User: The target is a HigA-family addiction module antidote protein from Chlamydiota.

Target sequence: MMVRKRKPTHPGIILEEHYIKPLKITKSFLADSVGISRNTLYKILKKESRITAEVAIRLAKALRTTPELWLNLQQQYDVWEAEHNKEIHSENIRPIVPLAAISYR

Starting nanobody, numbered sequentially: QVQLQESGGGLVQPGGSLRLSCAASGRTGSIINVSWFRQAPGKEREFVATARSEYGATFYADSVQGRFTVSRDNAKNTVYLQMNSLKPEDTAVYYCAILWRDGSGYFYEYWGQGTQVTVSS

Modelled complex:
């Protein structure tokens, strides 16, 4: 099965491009509206911080999305980053579950 | 994987109209959000229009408000950008980007490859 080849877009970029810009709101207004610090929002938008569950809930209420939108986007980004981080050295880990017990996707 | 195919670009005279399409195929799921962007030569990519599935909300850049209309056909998993009263300034490569929810409830973002729109006399 084909795995995604393109680096997933960070959820902070999704937030800016698909929500902030279309709504024509400022970053300060969004931060105030959802009750997070402007510094926290800036870090998310700059790809320097993760969207946590608490932030996802706050964004979901304010933007009328689900928390799962933000969390799933963040998970995809985090997994891609980890898989492409040589410091993790995951290529050296050997399976302990036999192949006969697994269906690959 | 979802495949996005934009179409409908081309050469048109000022004042003319074009309708762009962005069709999603390849897996079970639905478009939750579509945004249209454009990029002219030598310029940064800019937002054009968004349609959300929730509440039928649509949003437009000021430069296209009143001239462009975004719509969707959920049965075909296709979104459209109707562009009327075209101006030379609208010349750009137009991209669609979607937020997709698959059958398991996970969300993904996909981008199309772009379609050229040229407005000149």
């Amino acid at each position: 099965m084909m795995v995604r080849k393109r680096k997933p877009t960070h959820p902070g970029i999704i937030l800016e491009e698909h929500y902030i810009k279309p709504l024509k709101i400022t970053k300060s207004f969004l931060a105030d509206s959802v009750g997070i610090s402007r510094n926290t929002l800036y870090k998310i938008l700059k790809k320097e911080s993760r969207i946590t569950a608490e932030v996802a809930i706050r964004l979901a209420k304010a933007l009328r999305t689900t928390p799962e939108l933000w969390l799933n986007l963040q998970q995809q980004y985090d997994v891609w980053e980890a898989e492409h981080n040589k410091e993790i050295h995951s290529e050296n880990i050997r399976p302990i579950v036999p192949l006969a017990a697994i269906s690959y996707r | 994987q979802v495949q996005l195919q934009e179409s409908g670009g081309g050469l048109v005279q000022p004042g003319g109209s074009l309708r762009l399409s962005c069709a999603a195929s390849g897996r079970t799921g639905s478009i939750i959000n579509v945004s249209w962007f454009r990029q002219a030569p030598g310029k940064e990519r800019e937002f054009v229009a968004t349609a959300r599935s929730e509440y039928g909300a649509t949003f437009y850049a000021d430069s296209v408000q009143g001239r462009f209309t975004v719509s969707r056909d959920n049965a075909k998993n296709t979104v459209y950008l109707q562009m009327n009263s075209l101006k030379p300034e609208d010349t750009a490569v137009y991209y669609c980007a979607i937020l997709w929810r698959d059958g398991s409830g996970y969300f993904y973002e996909y981008w199309g490859q772009g379609t050229q729109v040229t407005v000149s006399s």

Model: All structures and binding outcomes here are computed predictions, not measurements.

User: Characterise the effect of binder mutations Val34 to Ala and Arg52 to Gln.

Model: Unfavourable: predicted binding suffers, so the starting design remains the incumbent. In CDR2, Gln52 still lies against target Tyr19 but loses the longer arginine's hydrogen bonds to the Leu63 and Arg64 backbone. Binder position 34 makes no steady contact either way. The pose also shifts, and neither mutation can be blamed alone.

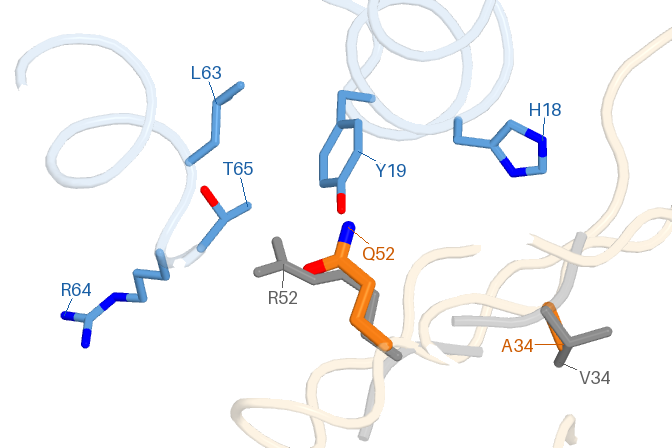
Arg52 to Gln and Val34 to Ala (old side chains gray, new orange), with target Tyr19, Leu63 and Arg64 (blue). Dashes in these pictures mark polar contacts in a single prediction; only those that persist from model to model count as bonds in the text.

User: Would Arg52 to Leu with Phe107 to Tyr be worth keeping?

Model: No, modelled binding declines. Leucine cannot make arginine's hydrogen bonds and only grazes target His18 and Tyr19. In CDR3, Tyr107 keeps target Leu69 and Gln76 but trades Glu68 for Leu73.

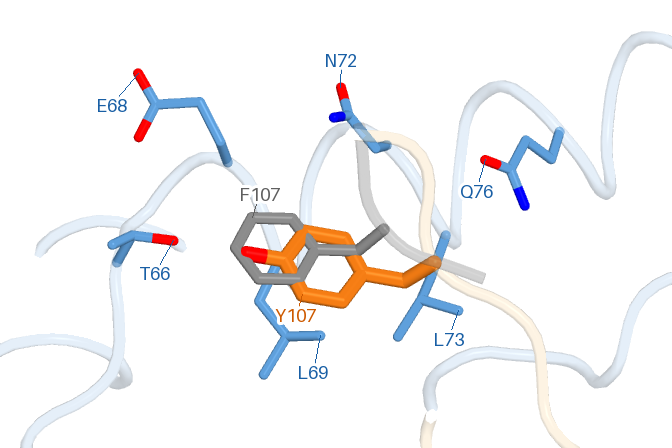
Phe107 to Tyr, with target Glu68, Leu69 and Leu73.

User: Does binding survive Thr50 to Ile and Leu99 to Tyr intact?

Model: No, it is predicted to weaken sharply, with no reliable pose. The incumbent's Thr50 rests on target Pro22, and its Leu99 on target Ile14 and Leu69. Larger side chains may not fit these nonpolar spots.

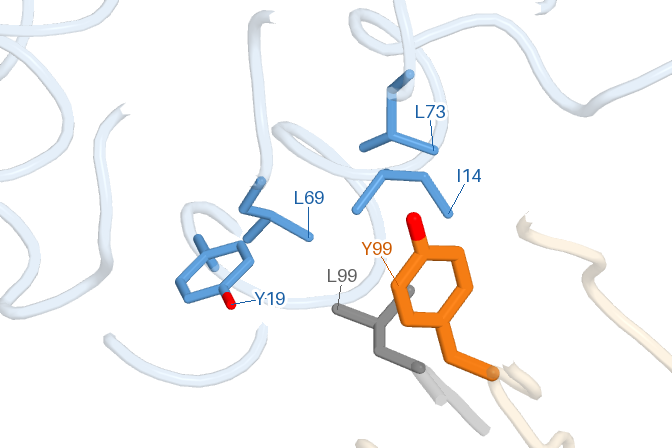
Leu99 to Tyr, with target Ile14 and Leu69.

User: Can you tell me whether Asn33 to Val, Glu54 to Gln and Tyr55 to Ala damage the interface?

Model: No, they benefit predicted binding, and this mutant becomes the incumbent. The contacts don't explain why: binder positions 33 and 54 touch the target only lightly before and after, and Ala55 gives up tyrosine's packing against target Arg64.

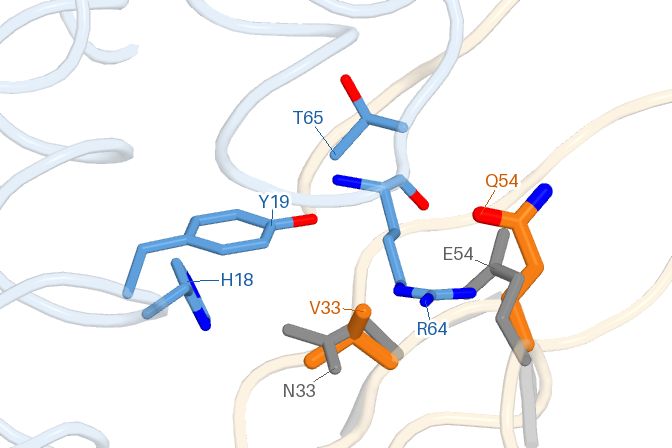
Glu54 to Gln and Asn33 to Val, with target His18, Tyr19 and Arg64.

User: With Val33 to Leu, Ser35 to Tyr, Leu99 to Ser and Tyr108 to Ala, is binding tightened or loosened?

Model: Greatly loosened, by prediction, and the binder cannot be placed confidently. In CDR1, the small Ser35 hydrogen-bonds to target His18, where tyrosine may be too bulky. Ser99 probably also forfeits leucine's hydrophobic packing.

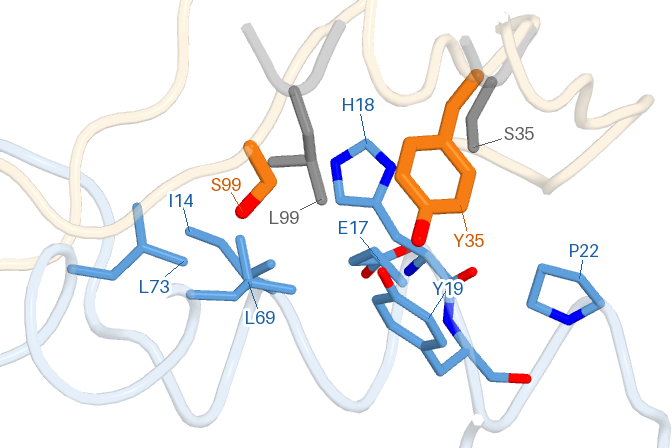
Ser35 to Tyr and Leu99 to Ser on the incumbent's pose, with target Ile14, His18 and Leu69.

User: What do Ser35 to Gln, Gln54 to Leu, Ala97 to Asn and Glu109 to Tyr do to the strength of the complex?

Model: They are expected to weaken it severely, leaving no trustworthy pose. The incumbent's Glu109 hydrogen-bonds to target Thr9 and His18, so replacing it along with Ser35 may strip that histidine of both partners.

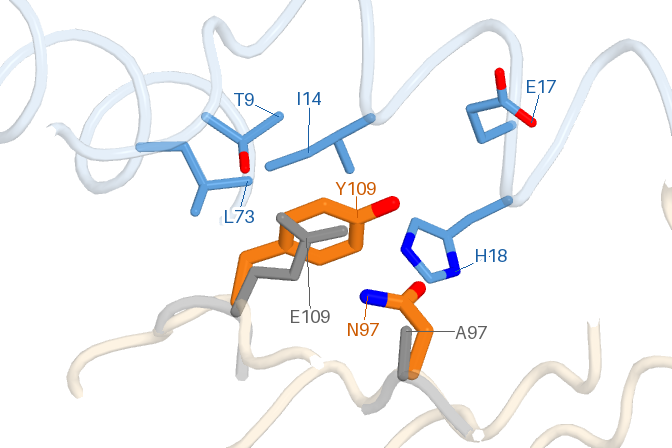
Glu109 to Tyr and Ala97 to Asn on the incumbent's pose, with target Thr9 and His18.

User: Characterise the effect of Phe59 to Ile, Phe107 to Leu and Glu109 to Ser.

Model: Very unfavourable for computed binding. Ile59 still meets target Pro22 and Leu23, but Leu107 leaves target Leu69 and Asn72 for Leu73, and the short Ser109 loses the bond to target His18. New contacts with target Arg4 and Glu17 apparently don't compensate.

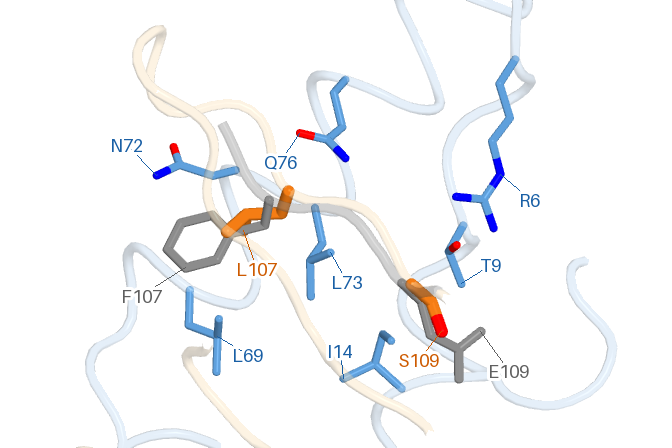
Phe107 to Leu and Glu109 to Ser, the old binder laid onto the new pose, with target Thr9, Leu69 and Leu73.

User: If Val33 to Ile and Tyr108 to Asn were adopted, would they be worth keeping?

Model: Not especially; predicted binding barely changes, and the incumbent stays. Ile33 sits more snugly against target His18 and Tyr19, while Asn108 loses tyrosine's contact with target Met2. These effects may cancel, or both be small.

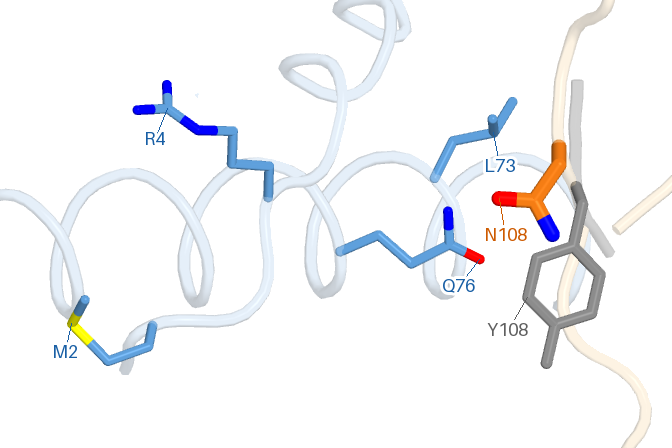
Tyr108 to Asn, with target Met2 and Gln76.

User: Does binding survive Val33 to Thr, Tyr106 to Phe and Tyr108 to Lys?

Model: No, modelled binding falls steeply and the pose becomes uncertain. The old contacts hardly explain this: binder positions 33 and 106 only brush the target, and the previous mutant loses target Met2 without net harm.

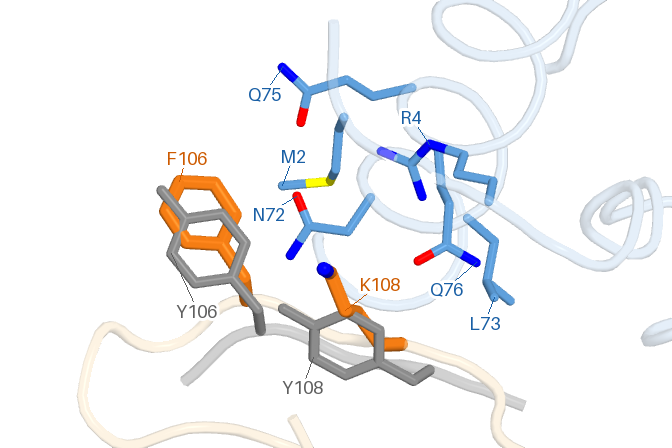
Tyr108 to Lys and Tyr106 to Phe, with target Met2, Arg4 and Asn72.

User: Do Ala97 to Trp, Leu99 to Asn, Tyr106 to Asn and Tyr108 to Asp damage the interface?

Model: Yes, binding is expected to suffer badly, and no dependable pose emerges. Polar Asn99 probably suits target Ile14 and Leu69 poorly, and Trp97 may crowd target His18, which alanine just reaches.

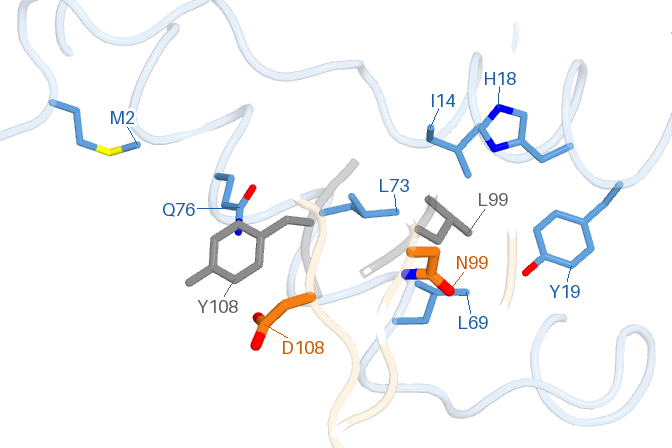
Leu99 to Asn and Tyr108 to Asp, with target Met2, Ile14 and Leu69.

User: With Arg52 to Leu, Gln54 to Glu, Phe107 to Tyr and Glu109 to Asp, is binding tightened or loosened?

Model: Seemingly neither, in the prediction, so the incumbent stands. Asp109 keeps the bonds to target Thr9 and His18 and adds a salt bridge to Arg6, while Tyr107 gains target Leu73. Lost hydrogen bonds from binder positions 35 and 52 may offset this.

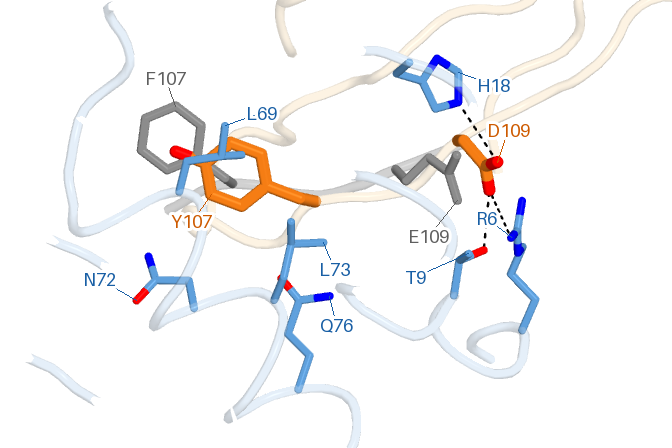
Glu109 to Asp and Phe107 to Tyr, with target Arg6, His18 and Leu73.

User: What do Ser35 to Pro and Gly105 to Ser do to the complex?

Model: They weaken it greatly in the model, with no convincing pose. Proline lacks the hydroxyl to bond with target His18 and may distort the binder's strand. Gly105 only skims target Asn72, though its flexibility could matter.

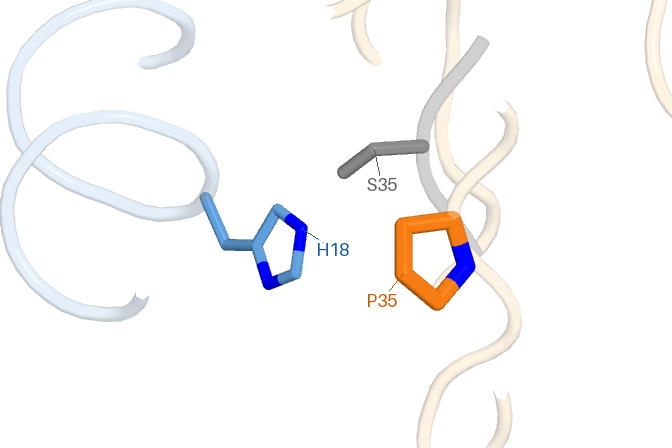
Ser35 to Pro, with target His18.

User: Characterise the effect of Thr50 to Tyr, Arg52 to Phe, Leu99 to Ala and Glu109 to Thr.

Model: Strongly unfavourable: predicted binding plunges and the pose is unresolved. Four contacting residues change at once. Ala99 may be too short to cover target Ile14 and Leu69, and Thr109 too short to reach target His18.

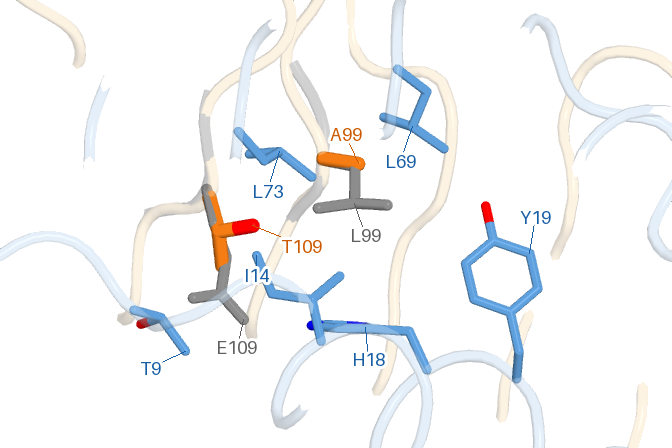
Glu109 to Thr and Leu99 to Ala on the incumbent's pose, with target Ile14, His18 and Leu69.

User: Would Gln54 to Ser, Leu99 to Tyr and Phe107 to Leu be worth adopting?

Model: No, computed binding declines heavily, without a credible pose. The incumbent's Leu99 and Phe107 share target Leu69, so enlarging one and shrinking the other may spoil their fit around it.

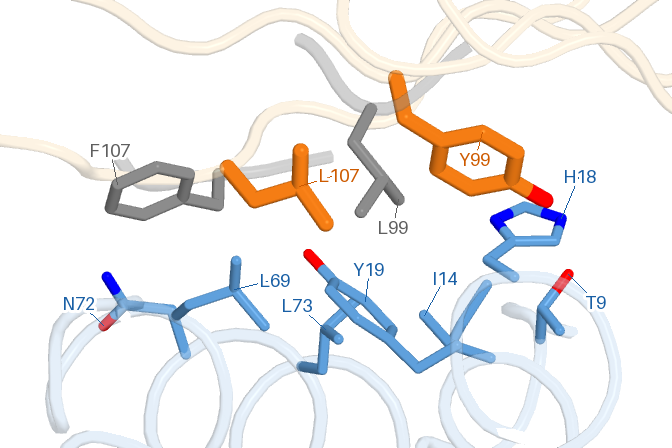
Phe107 to Leu and Leu99 to Tyr, with target Ile14, Leu69 and Asn72.

User: Does binding survive Ala57 to Lys and Phe107 to Tyr intact?

Model: Yes, and it is predicted to improve, making this the incumbent. Tyr107 keeps the ring's contacts, adds target Glu68, and hydrogen-bonds to target Thr66 and, through its backbone, Asn72. Lys57 makes no steady contact. The new hydroxyl plausibly helps here, but earlier Tyr107 mutants show neither the Thr66 bond nor a gain.

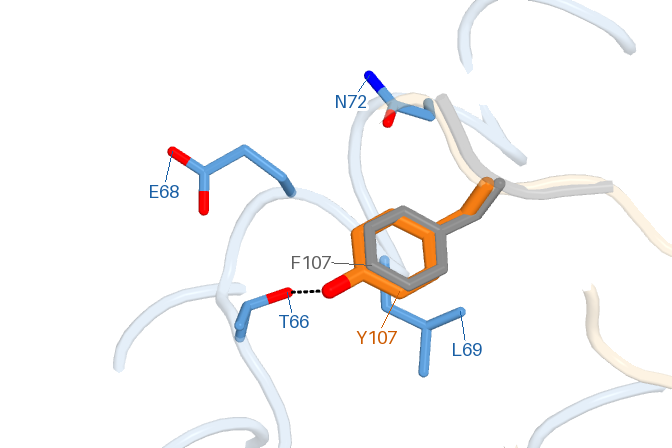
Phe107 to Tyr, with target Thr66, Glu68 and Asn72.

User: Can you tell me whether Arg52 to Gln, Ser53 to Phe, Arg101 to Leu and Tyr108 to Gly damage the interface?

Model: No, modelled binding benefits, and this mutant takes over as incumbent. In a shifted pose, Gln52 bonds to the target backbone at His18 instead of Leu63 and Arg64. Binder Val33 settles against His18 and Gly105 bonds to target Asn72, while Tyr107 loses its two new hydrogen bonds. Phe53, Leu101 and Gly108 make no steady contact. Gln52 also appears in a losing mutant, so its value probably depends on context.

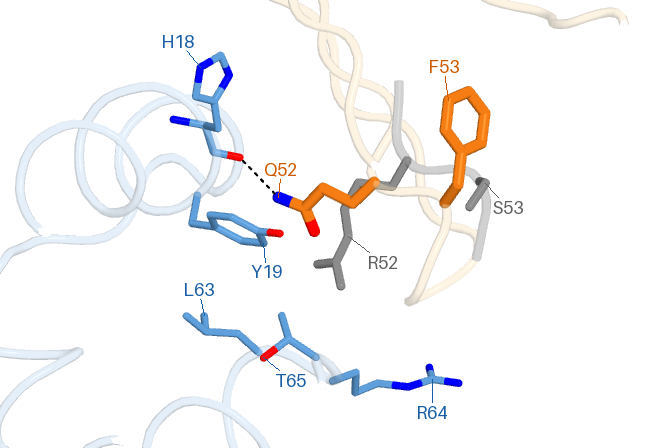
Arg52 to Gln and Ser53 to Phe, with target His18, Tyr19 and Arg64.

User: With Thr50 to Phe, Ala55 to Glu, Ala97 to His and Leu99 to Ile, is binding tightened or loosened?

Model: Much loosened, by the look of the prediction. Phe50 and His97 both engage target His18, but the pose moves, and Gln52 loses its contacts and Tyr60 its backbone bond to target Lys24. Ile99 scarcely reaches target Ile14 and Leu69, suggesting that shape matters as well as hydrophobicity.

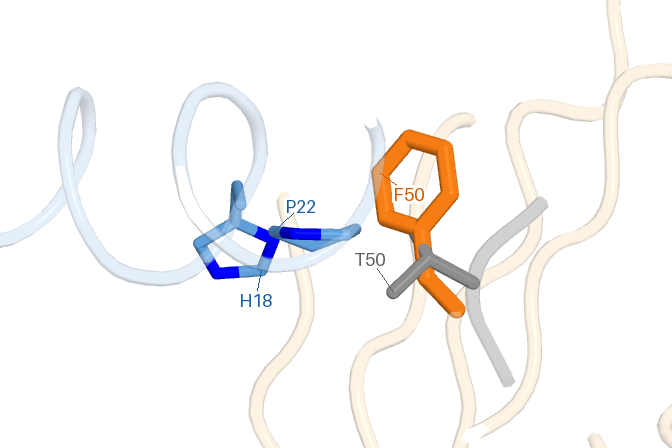
Thr50 to Phe, with target His18 and Pro22.

User: What do Val33 to Ile, Ala55 to Val and Phe59 to Ile do to the strength of the complex?

Model: They lower its predicted strength sharply. Ile33 gains target Tyr19, Val55 rests on target Arg64, and Ile59 retains target Pro22 and Leu23. However, binder Tyr60 loses target Lys24, and Tyr107 loses target Glu68. A flat ring at 59 may seat neighbouring Tyr60 better, though the contacts hardly explain so large a drop.

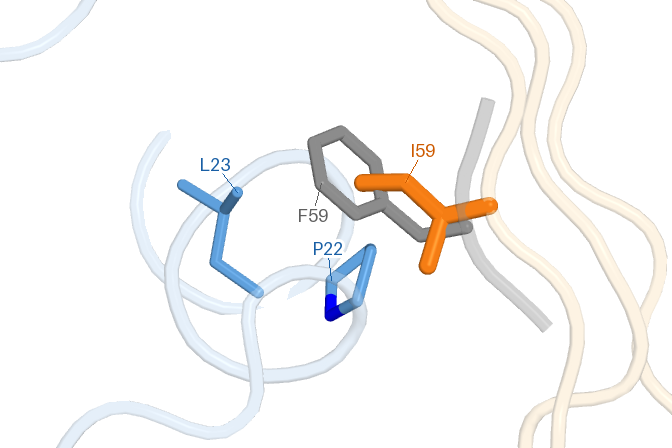
Phe59 to Ile, with target Pro22 and Leu23.

User: Characterise the effect of Val33 to Thr, Gln52 to Met, Gln54 to Glu and Glu109 to Asp.

Model: Unfavourable: expected binding suffers. Asp109 again forms a salt bridge with target Arg6, but nonpolar Met52 cannot bond to the target's His18 backbone. Binder Ser35 and Tyr60 also lose their hydrogen bonds, which may outweigh the gain.

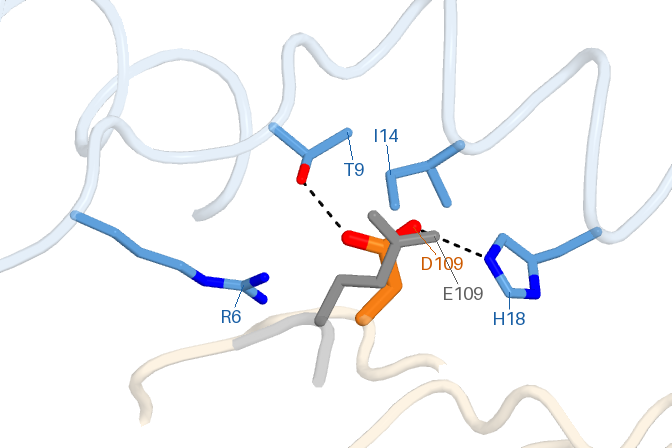
Glu109 to Asp, with target Arg6, Thr9 and His18.

User: Which design is best overall, and what does this target want?

Model: The last incumbent, which has a confident modelled interface and is predicted to bind far better than the start. It carries Asn33 to Val, Arg52 to Gln, Ser53 to Phe, Glu54 to Gln, Tyr55 to Ala, Ala57 to Lys, Arg101 to Leu, Phe107 to Tyr and Tyr108 to Gly.

Final sequence: QVQLQESGGGLVQPGGSLRLSCAASGRTGSIIVVSWFRQAPGKEREFVATAQFQAGKTFYADSVQGRFTVSRDNAKNTVYLQMNSLKPEDTAVYYCAILWLDGSGYYGEYWGQGTQVTVSS

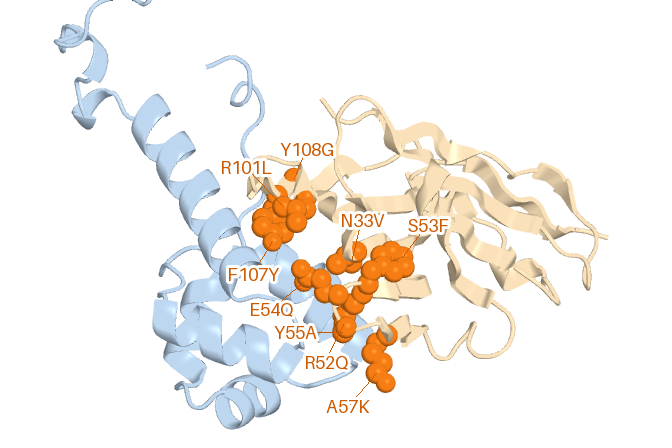
The final complex, target pale blue and binder pale orange, with mutated side chains as orange spheres.

Every mutant combines mutations, so individual preferences are inferred. The predictions favour polar partners for target His18: a small Ser35, an acidic residue at 109, preferably Glu, that also bonds to target Thr9, and, in the final context, Gln52. They favour Leu99 against target Ile14 and Leu69, and an aromatic ring at 107 along the target helix from Glu68 to Gln76. Binder Phe47, Thr50 and Phe59 cover target Pro22, while the Tyr60 backbone and Asp62 hold target Lys24.

They disfavour replacing Leu99, putting bulk or proline at 35, enlarging 50 or 97, removing the rings at 59 or 107, and dropping the acid at 109. Every mutant with one of these changes is predicted to bind far worse.